# Point mutations in a nanobody designed against RsmD

The target was RsmD, a bacterial methyltransferase that modifies a guanine in 16S ribosomal RNA.

Target sequence: MRIIAGELRGRRLHRLEGKQTRPTSDRLRETIFNILSFRTRQAVVLDLFAGTGAMAIEALSRGAESAVLVDDSAQAISLIIQNIRAFSLEKKTRVQKWDIAQNLNFLRHDRPLFNLVFMDPPYNRNMIGPTLHHLLQSASLAAQACIVVEHSVLEPICFDHPEFELYDQRTYGKTKVSFLSFNPSWPLGHDQA

Starting nanobody (VHH): EVQLVESGGGLVQPGGSLRLSCAASGFLFGYSSLSWVRQAPGKGLEWIGRIFSNGSTKYNPSLESLVTISRDNSKNTLYLQMNSLRAEDTATYYCARPIPWVPVTSWGSFYWGQGTTVTVSS

Structure prediction before any mutation:
């Protein structure tokens, strides 16, 4: 696994060893960031279920302003910190061990608001909907924020929050990548120019 | 390519009713929100309302009693039902969708249809 483009291009990430089933293809990550295009420049990134931190670090390499990396595993947090130190990204990052399944309340007063979110939850654990709910409750998303969800083809995108829209979805074998937009209600006047 | 095509406009008498349609393609309609917007001759754009992917709606308060927005996801079609029409409702009616990831700072931040014209006249 390596950084594909930007300032850190070609540098290798430290990885978790073992039986983790993760979409770790450099090809998939390249495709995601080609779709994101200019959206990574000066982005305020939130990486949920961050694992190695590959998604956030790729975004930073491509000009993102900052990233918050969140995982509930002590092993993942240690690995994320190792990778951040290896790339001298300490001043642009915050690493948080947190149980995402419970809430995202620690984000409630975060500023600036996040405009690019990565989510790679454990497959088939019904975590997509609850995590989107926690994001909404945290009030930490900028209007038009992009949420990139990596999930199993067996777990269709399903959410009850009309503020989120699914605008693109790609399938790679047994993995789907869904691109959501956060579109809060428009008060009268915002739709008039 | 995102396409929005309005239809159903025409001449209607004051007090009458009309239903407009917007055929949509090139995006995931069932997961998207859309708006109806109108422009009376010589006037600026006026937002009518928005329908979300789950079917919930928000309306311009000045028009809420006169209009109903609905959707049929099996046909990728958005509808605007208008009742008790008045001469001031004469306008070109558009369906519109925000461009993803573009901050909504102006009407230029939207995909637009070509519009359908409604004339309310005796």

The target site comprised mainly strand segments (Gln144–Cys146, Phe164–Gln169 and Phe179–Ser181), a loop bearing Ile157, Phe159 and Pro162, and the C-terminal stretch from Asn183 to Ala193. Numbering is sequential along each chain and follows no antibody scheme.

All structures were predicted, and all outcomes were computed from their interfaces rather than measured. Each variant was compared with its parent, the best design up to that point.

## 1. Y31M

Binder Tyr31, in CDR1, became methionine; its contacts were unknown because the starting design could not be placed reliably on the target. Predicted binding was reduced, and the mutation was dropped. The variant's placement was also uncertain, leaving no structural explanation.

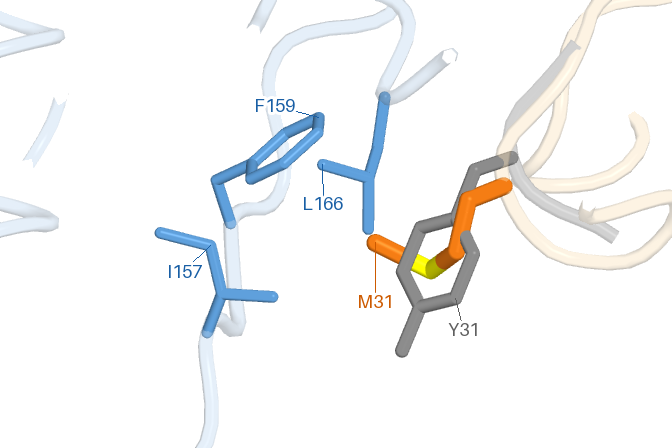
Y31M with target Ile157, Phe159 and Leu166, showing the old side chain in gray, the new in orange and target residues in blue. Each close-up shows one of several predicted models, with close polar atoms joined by dashes; the description keeps to bonds found in a majority of the models.

## 2. L28F and W101Y

Binder Leu28 (CDR1) and Trp101 (CDR3), neither with assignable contacts, were mutated together. The modelled interaction got stronger, and both mutations were kept. In the now well-defined complex, Phe28 lay along target residues Leu166–Gln169. Tyr101 packed against target Arg39, Ala145, Cys146, Tyr167, Leu180 and Ser181, hydrogen bonding to Tyr167 and the Leu180 backbone. A flat ring may suit the strand surface, and tyrosine combines packing with a polar hydroxyl, but neither mutation could be credited alone.

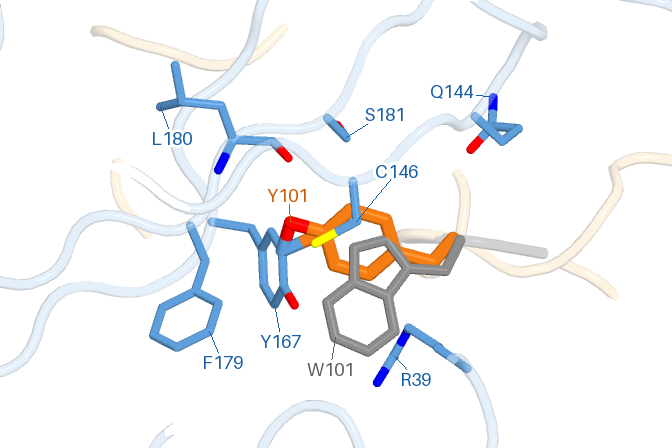
W101Y with target Arg39, Cys146, Tyr167, Leu180 and Ser181.

## 3. R50W

Tryptophan replaced binder Arg50 (CDR2), which formed a salt bridge with target Glu165, hydrogen bonded to the Asn183 backbone and contacted Trp186. Predicted binding was greatly reduced, so arginine stayed. No reliable pose remained, probably because a rigid, neutral indole could not reproduce those polar interactions.

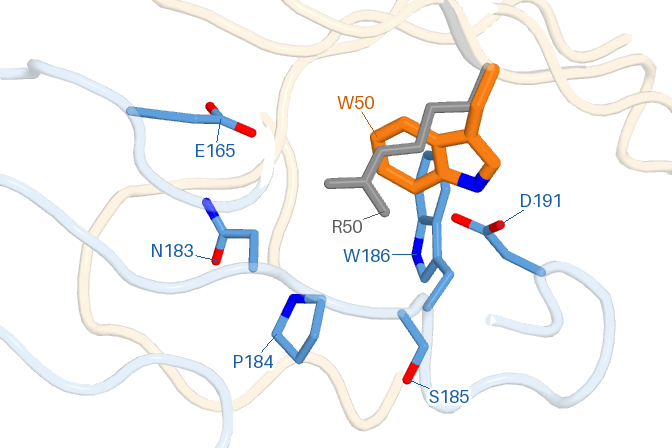
R50W laid onto the parent's pose, with target Glu165, Asn183 and Trp186.

## 4. I99R

Binder Ile99 (CDR3), which only grazed target Gln144, became arginine. Predicted binding improved, and the variant became the parent. Arg99 merely brushed target Gln144 and Tyr167, but binder Arg97 gained packing against target Tyr167, and binder Val104 against target Gln144. The benefit may therefore have come indirectly, through an adjustment of the loop.

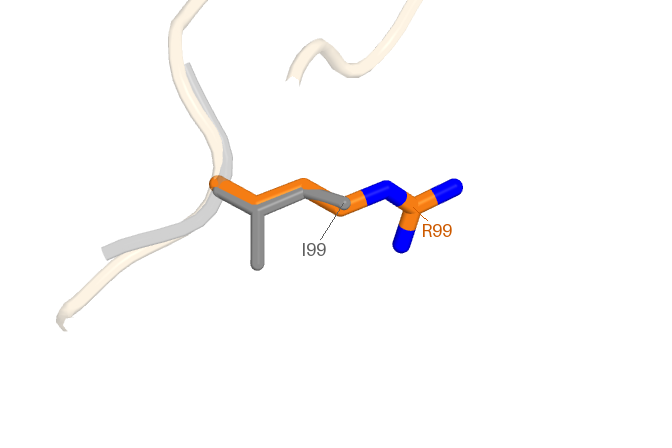
I99R, with no target residue close enough to be drawn.

## 5. V104L

Binder Val104 (CDR3), resting against target Gln144, Pro187 and Leu188, was lengthened to leucine. This strengthened the modelled interaction and was carried forward. Of those partners Leu104 kept only Gln144, while binder Trp107 lost its packing with target Trp186, so the contacts did not explain the gain.

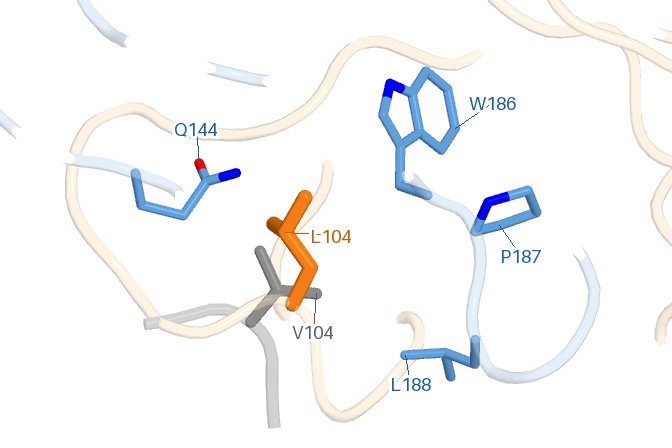
V104L with target Gln144, Trp186, Pro187 and Leu188.

## 6. Y31M

Y31M recurred in the current parent, where binder Tyr31 hydrogen bonded to the target Ile157 backbone, packed against Phe159 and Leu166, and paired backbone to backbone with Leu166. Predicted binding was essentially unchanged, and tyrosine was retained. Met31 preserved the packing and backbone pairing but exchanged the Ile157 hydrogen bond for nonpolar contact, which may have compensated. The mutation's effect thus depended on the parent receiving it.

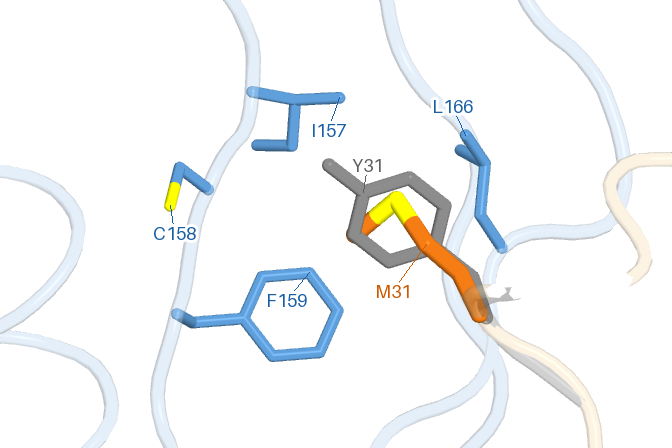
Y31M with target Ile157, Cys158, Phe159 and Leu166.

## 7. Y31L and S35E

Binder Tyr31, with the same contacts, became leucine, while binder Ser35 (CDR1), lying against target Trp186, became glutamate. The modelled interaction got much weaker, and both were discarded. Leu31 kept its contacts with target Phe159 and Leu166 but lacked the Ile157 hydrogen bond, and Glu35 scarcely reached target Trp186. A carboxylate beside that indole may have been costly, although the two effects could not be separated.

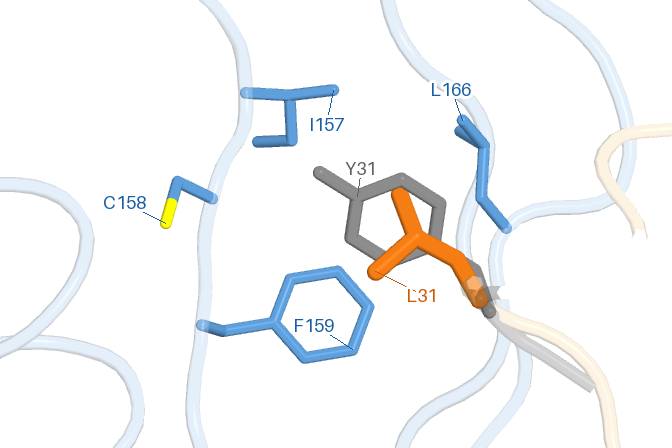
Y31L with target Ile157, Cys158, Phe159 and Leu166.

## 8. R97N

Binder Arg97 (CDR3), packed against target Tyr167, was shortened to asparagine. Predicted binding fell sharply, and the parent stood. The variant could not be positioned with confidence; asparagine plausibly lacked the reach and positive charge that suit arginine to an aromatic neighbor.

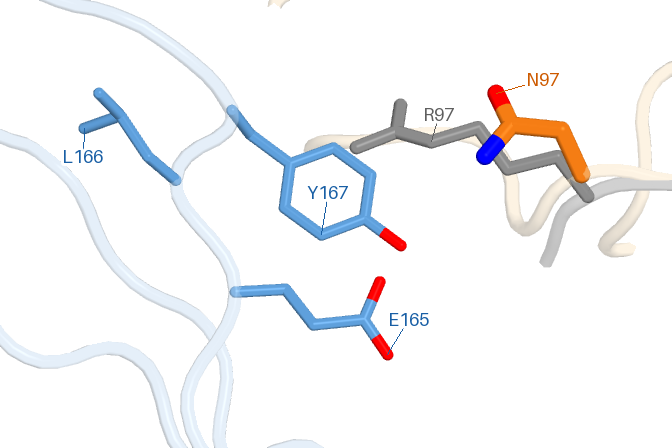
R97N laid onto the parent's pose, with target Glu165, Leu166 and Tyr167.

## 9. L104H

Histidine replaced binder Leu104, which contacted target Gln144. The modelled interaction weakened, so leucine remained. His104 hydrogen bonded to target Gln144 and packed against both it and Pro187. The added bond may not have repaid the cost of removing water from a polar ring.

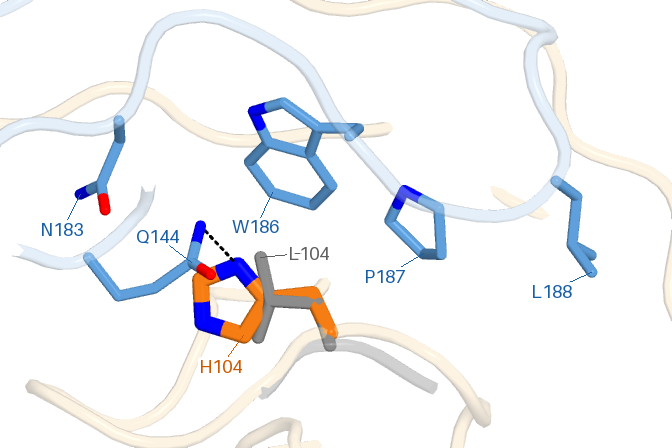
L104H with target Gln144, Trp186 and Pro187.

## 10. T105D

Binder Thr105 (CDR3), in marginal contact with target Leu188, became aspartate. Predicted binding was improved, and the mutation was adopted. Asp105 only skimmed target Pro187 and Leu188, while binder framework residue Trp47 gained packing with target Gly189. With no salt bridge to the new charge, a small shift in placement was one possible cause.

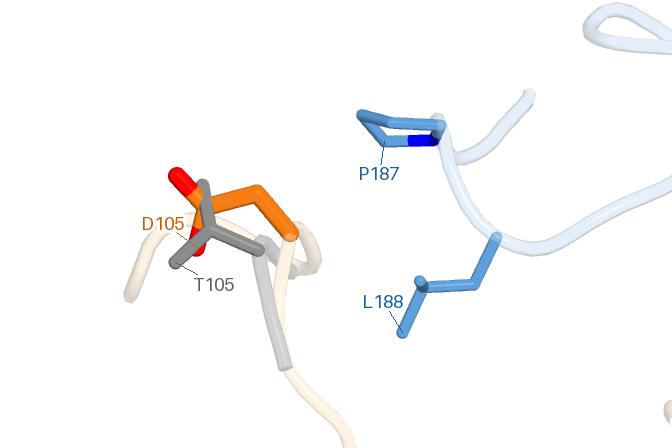
T105D with target Pro187 and Leu188.

## 11. F52S and D105R

Binder Phe52 (CDR2), which rested on target Pro162, became serine, and binder Asp105, at the fringe of target Pro187 and Leu188, became arginine. The pair greatly reduced predicted binding and was rejected. No dependable pose emerged. Loss of the ring, reversal of the charge or both could have been responsible.

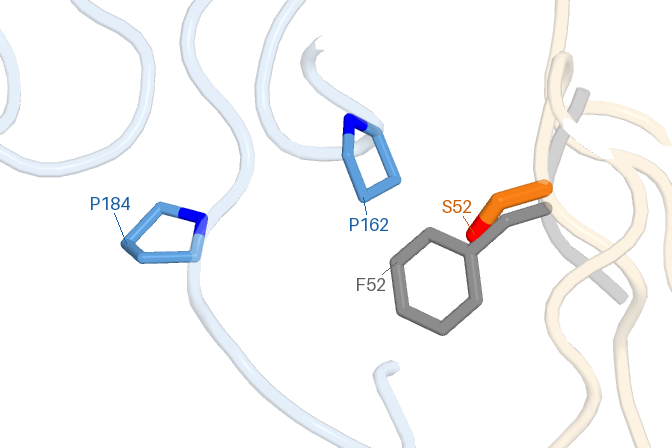
F52S with target Pro162 and Pro184.

## 12. N54L

Binder Asn54 (CDR2), also packed against target Pro162, was changed to leucine. The modelled interaction became far weaker, and asparagine was kept. The complex was no longer well defined, and the original contact offered little explanation. Asparagine often supports tight turns, so loop shape may have mattered.

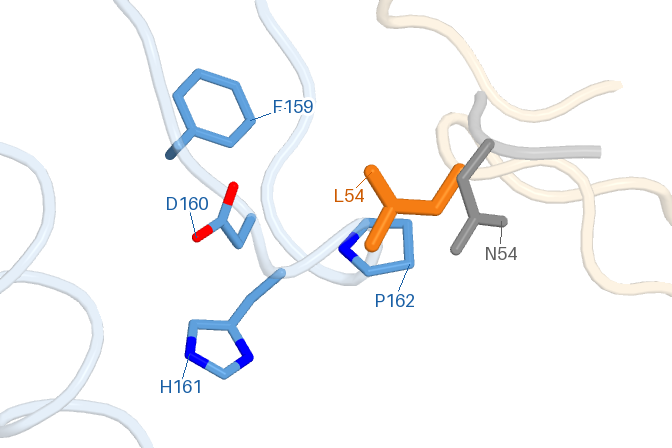
N54L laid onto the parent's pose, with target Phe159, Asp160, His161 and Pro162.

## 13. F52M

Binder Phe52, the neighbor of target Pro162, was next mutated alone, to methionine. Predicted binding was strongly reduced, leaving the parent in place. Met52 still contacted the proline, but binder Arg50 lost its bonds to target Glu165 and Asn183, and binder Tyr101 lost a hydrogen bond to the target Phe179 backbone. The ring may have held the nanobody in an orientation that supported those interactions.

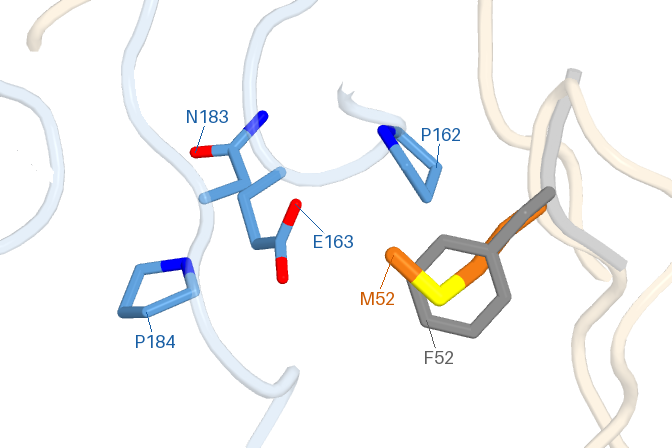
F52M with target Pro162, Glu163, Asn183 and Pro184.

## 14. S32K

Lysine replaced binder Ser32 (CDR1), which lightly touched target Glu165 and Leu166. A much weaker modelled interaction ruled the variant out. Its pose was unresolved; despite the nearby glutamate, a long side chain may not have fitted where CDR1 met the strand.

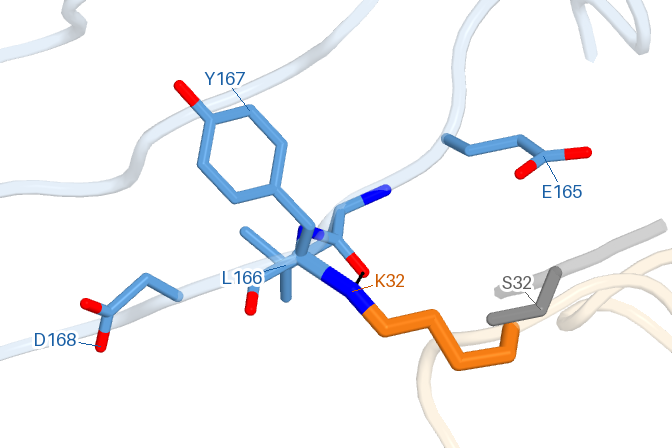
S32K with target Glu165, Leu166, Tyr167 and Asp168.

## 15. P98D

Binder Pro98 (CDR3), which hydrogen bonded through its backbone to target Tyr167 and packed against Trp186, became aspartate. Predicted binding dropped steeply, and proline was retained. The variant had no trustworthy placement. Aspartate probably loosened the loop while putting charge against an aromatic surface.

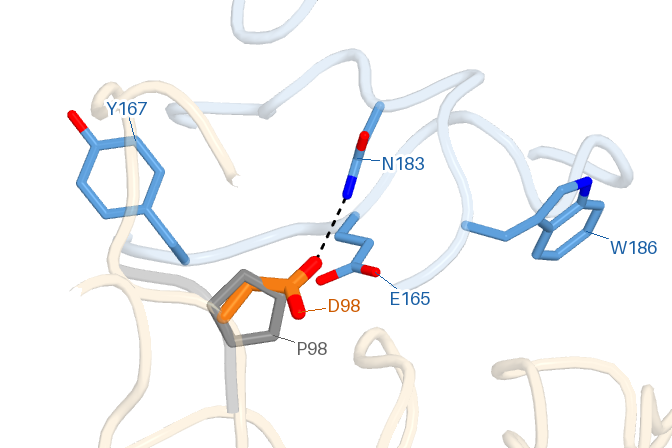
P98D with target Glu165, Tyr167, Asn183 and Trp186.

## 16. L104N

Binder Leu104, by now contacting target Gln144 and Trp186, became asparagine. The modelled interaction got much weaker, and the mutation was not kept. Asn104 packed against target Gln144 and Pro187. Binder Trp47 moved from target Gly189 to Trp186 and Leu188, and binder Tyr101 lost its hydrogen bonds to the target Phe179 and Leu180 backbones. Leucine's advantage over valine, histidine and asparagine suggested that both size and aliphatic character mattered here.

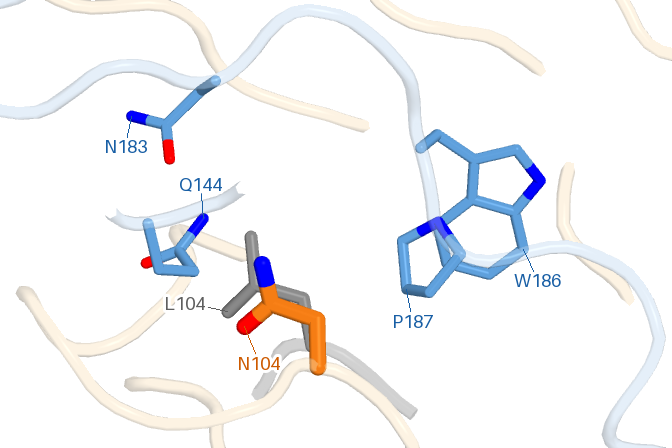
L104N with target Gln144, Asn183, Trp186 and Pro187.

## Final design and interface preferences

The best design carried L28F, I99R, W101Y, V104L and T105D. Its interface was confidently modelled, and predicted binding was greatly improved over the start.

Final sequence: EVQLVESGGGLVQPGGSLRLSCAASGFFFGYSSLSWVRQAPGKGLEWIGRIFSNGSTKYNPSLESLVTISRDNSKNTLYLQMNSLRAEDTATYYCARPRPYVPLDSWGSFYWGQGTTVTVSS

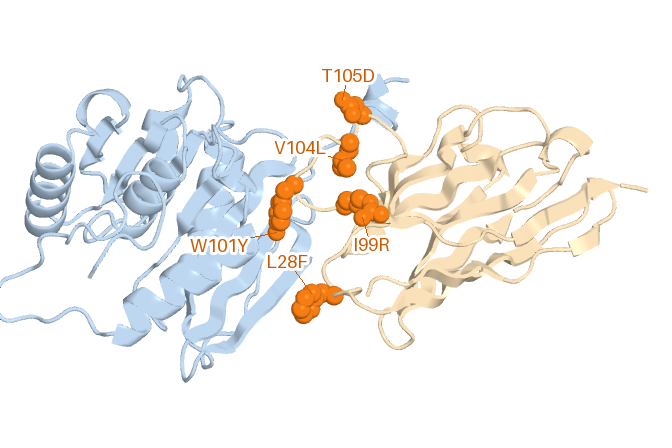
The final complex, with the target in pale blue, the binder in pale orange and side chains differing from the start as orange spheres.

The predictions favored aromatic binder residues along the target's strands: Phe28 and Tyr101, supported as a pair, and Tyr31, where methionine served about equally once the pose was defined. They also favored binder Arg50 opposite target Glu165, Arg97 against target Tyr167, and Phe52 and Asn54 at target Pro162. Around target Trp186, the preferred binder residues were a rigid Pro98 and an aliphatic Leu104. Binder Arg99 and Asp105 helped despite little direct contact. Further contacts, including binder Lys58 with target Asp191 and binder Phe110 with target Trp186, went untested.

The predictions disfavored replacing binder Arg50 or Arg97 with the neutral residues tried, removing the ring at 52, or introducing lysine at 32, leucine at 54 or polar side chains at 104. Acidic residues beside target Trp186 also appeared unfavorable, although glutamate at binder position 35 was never tested alone.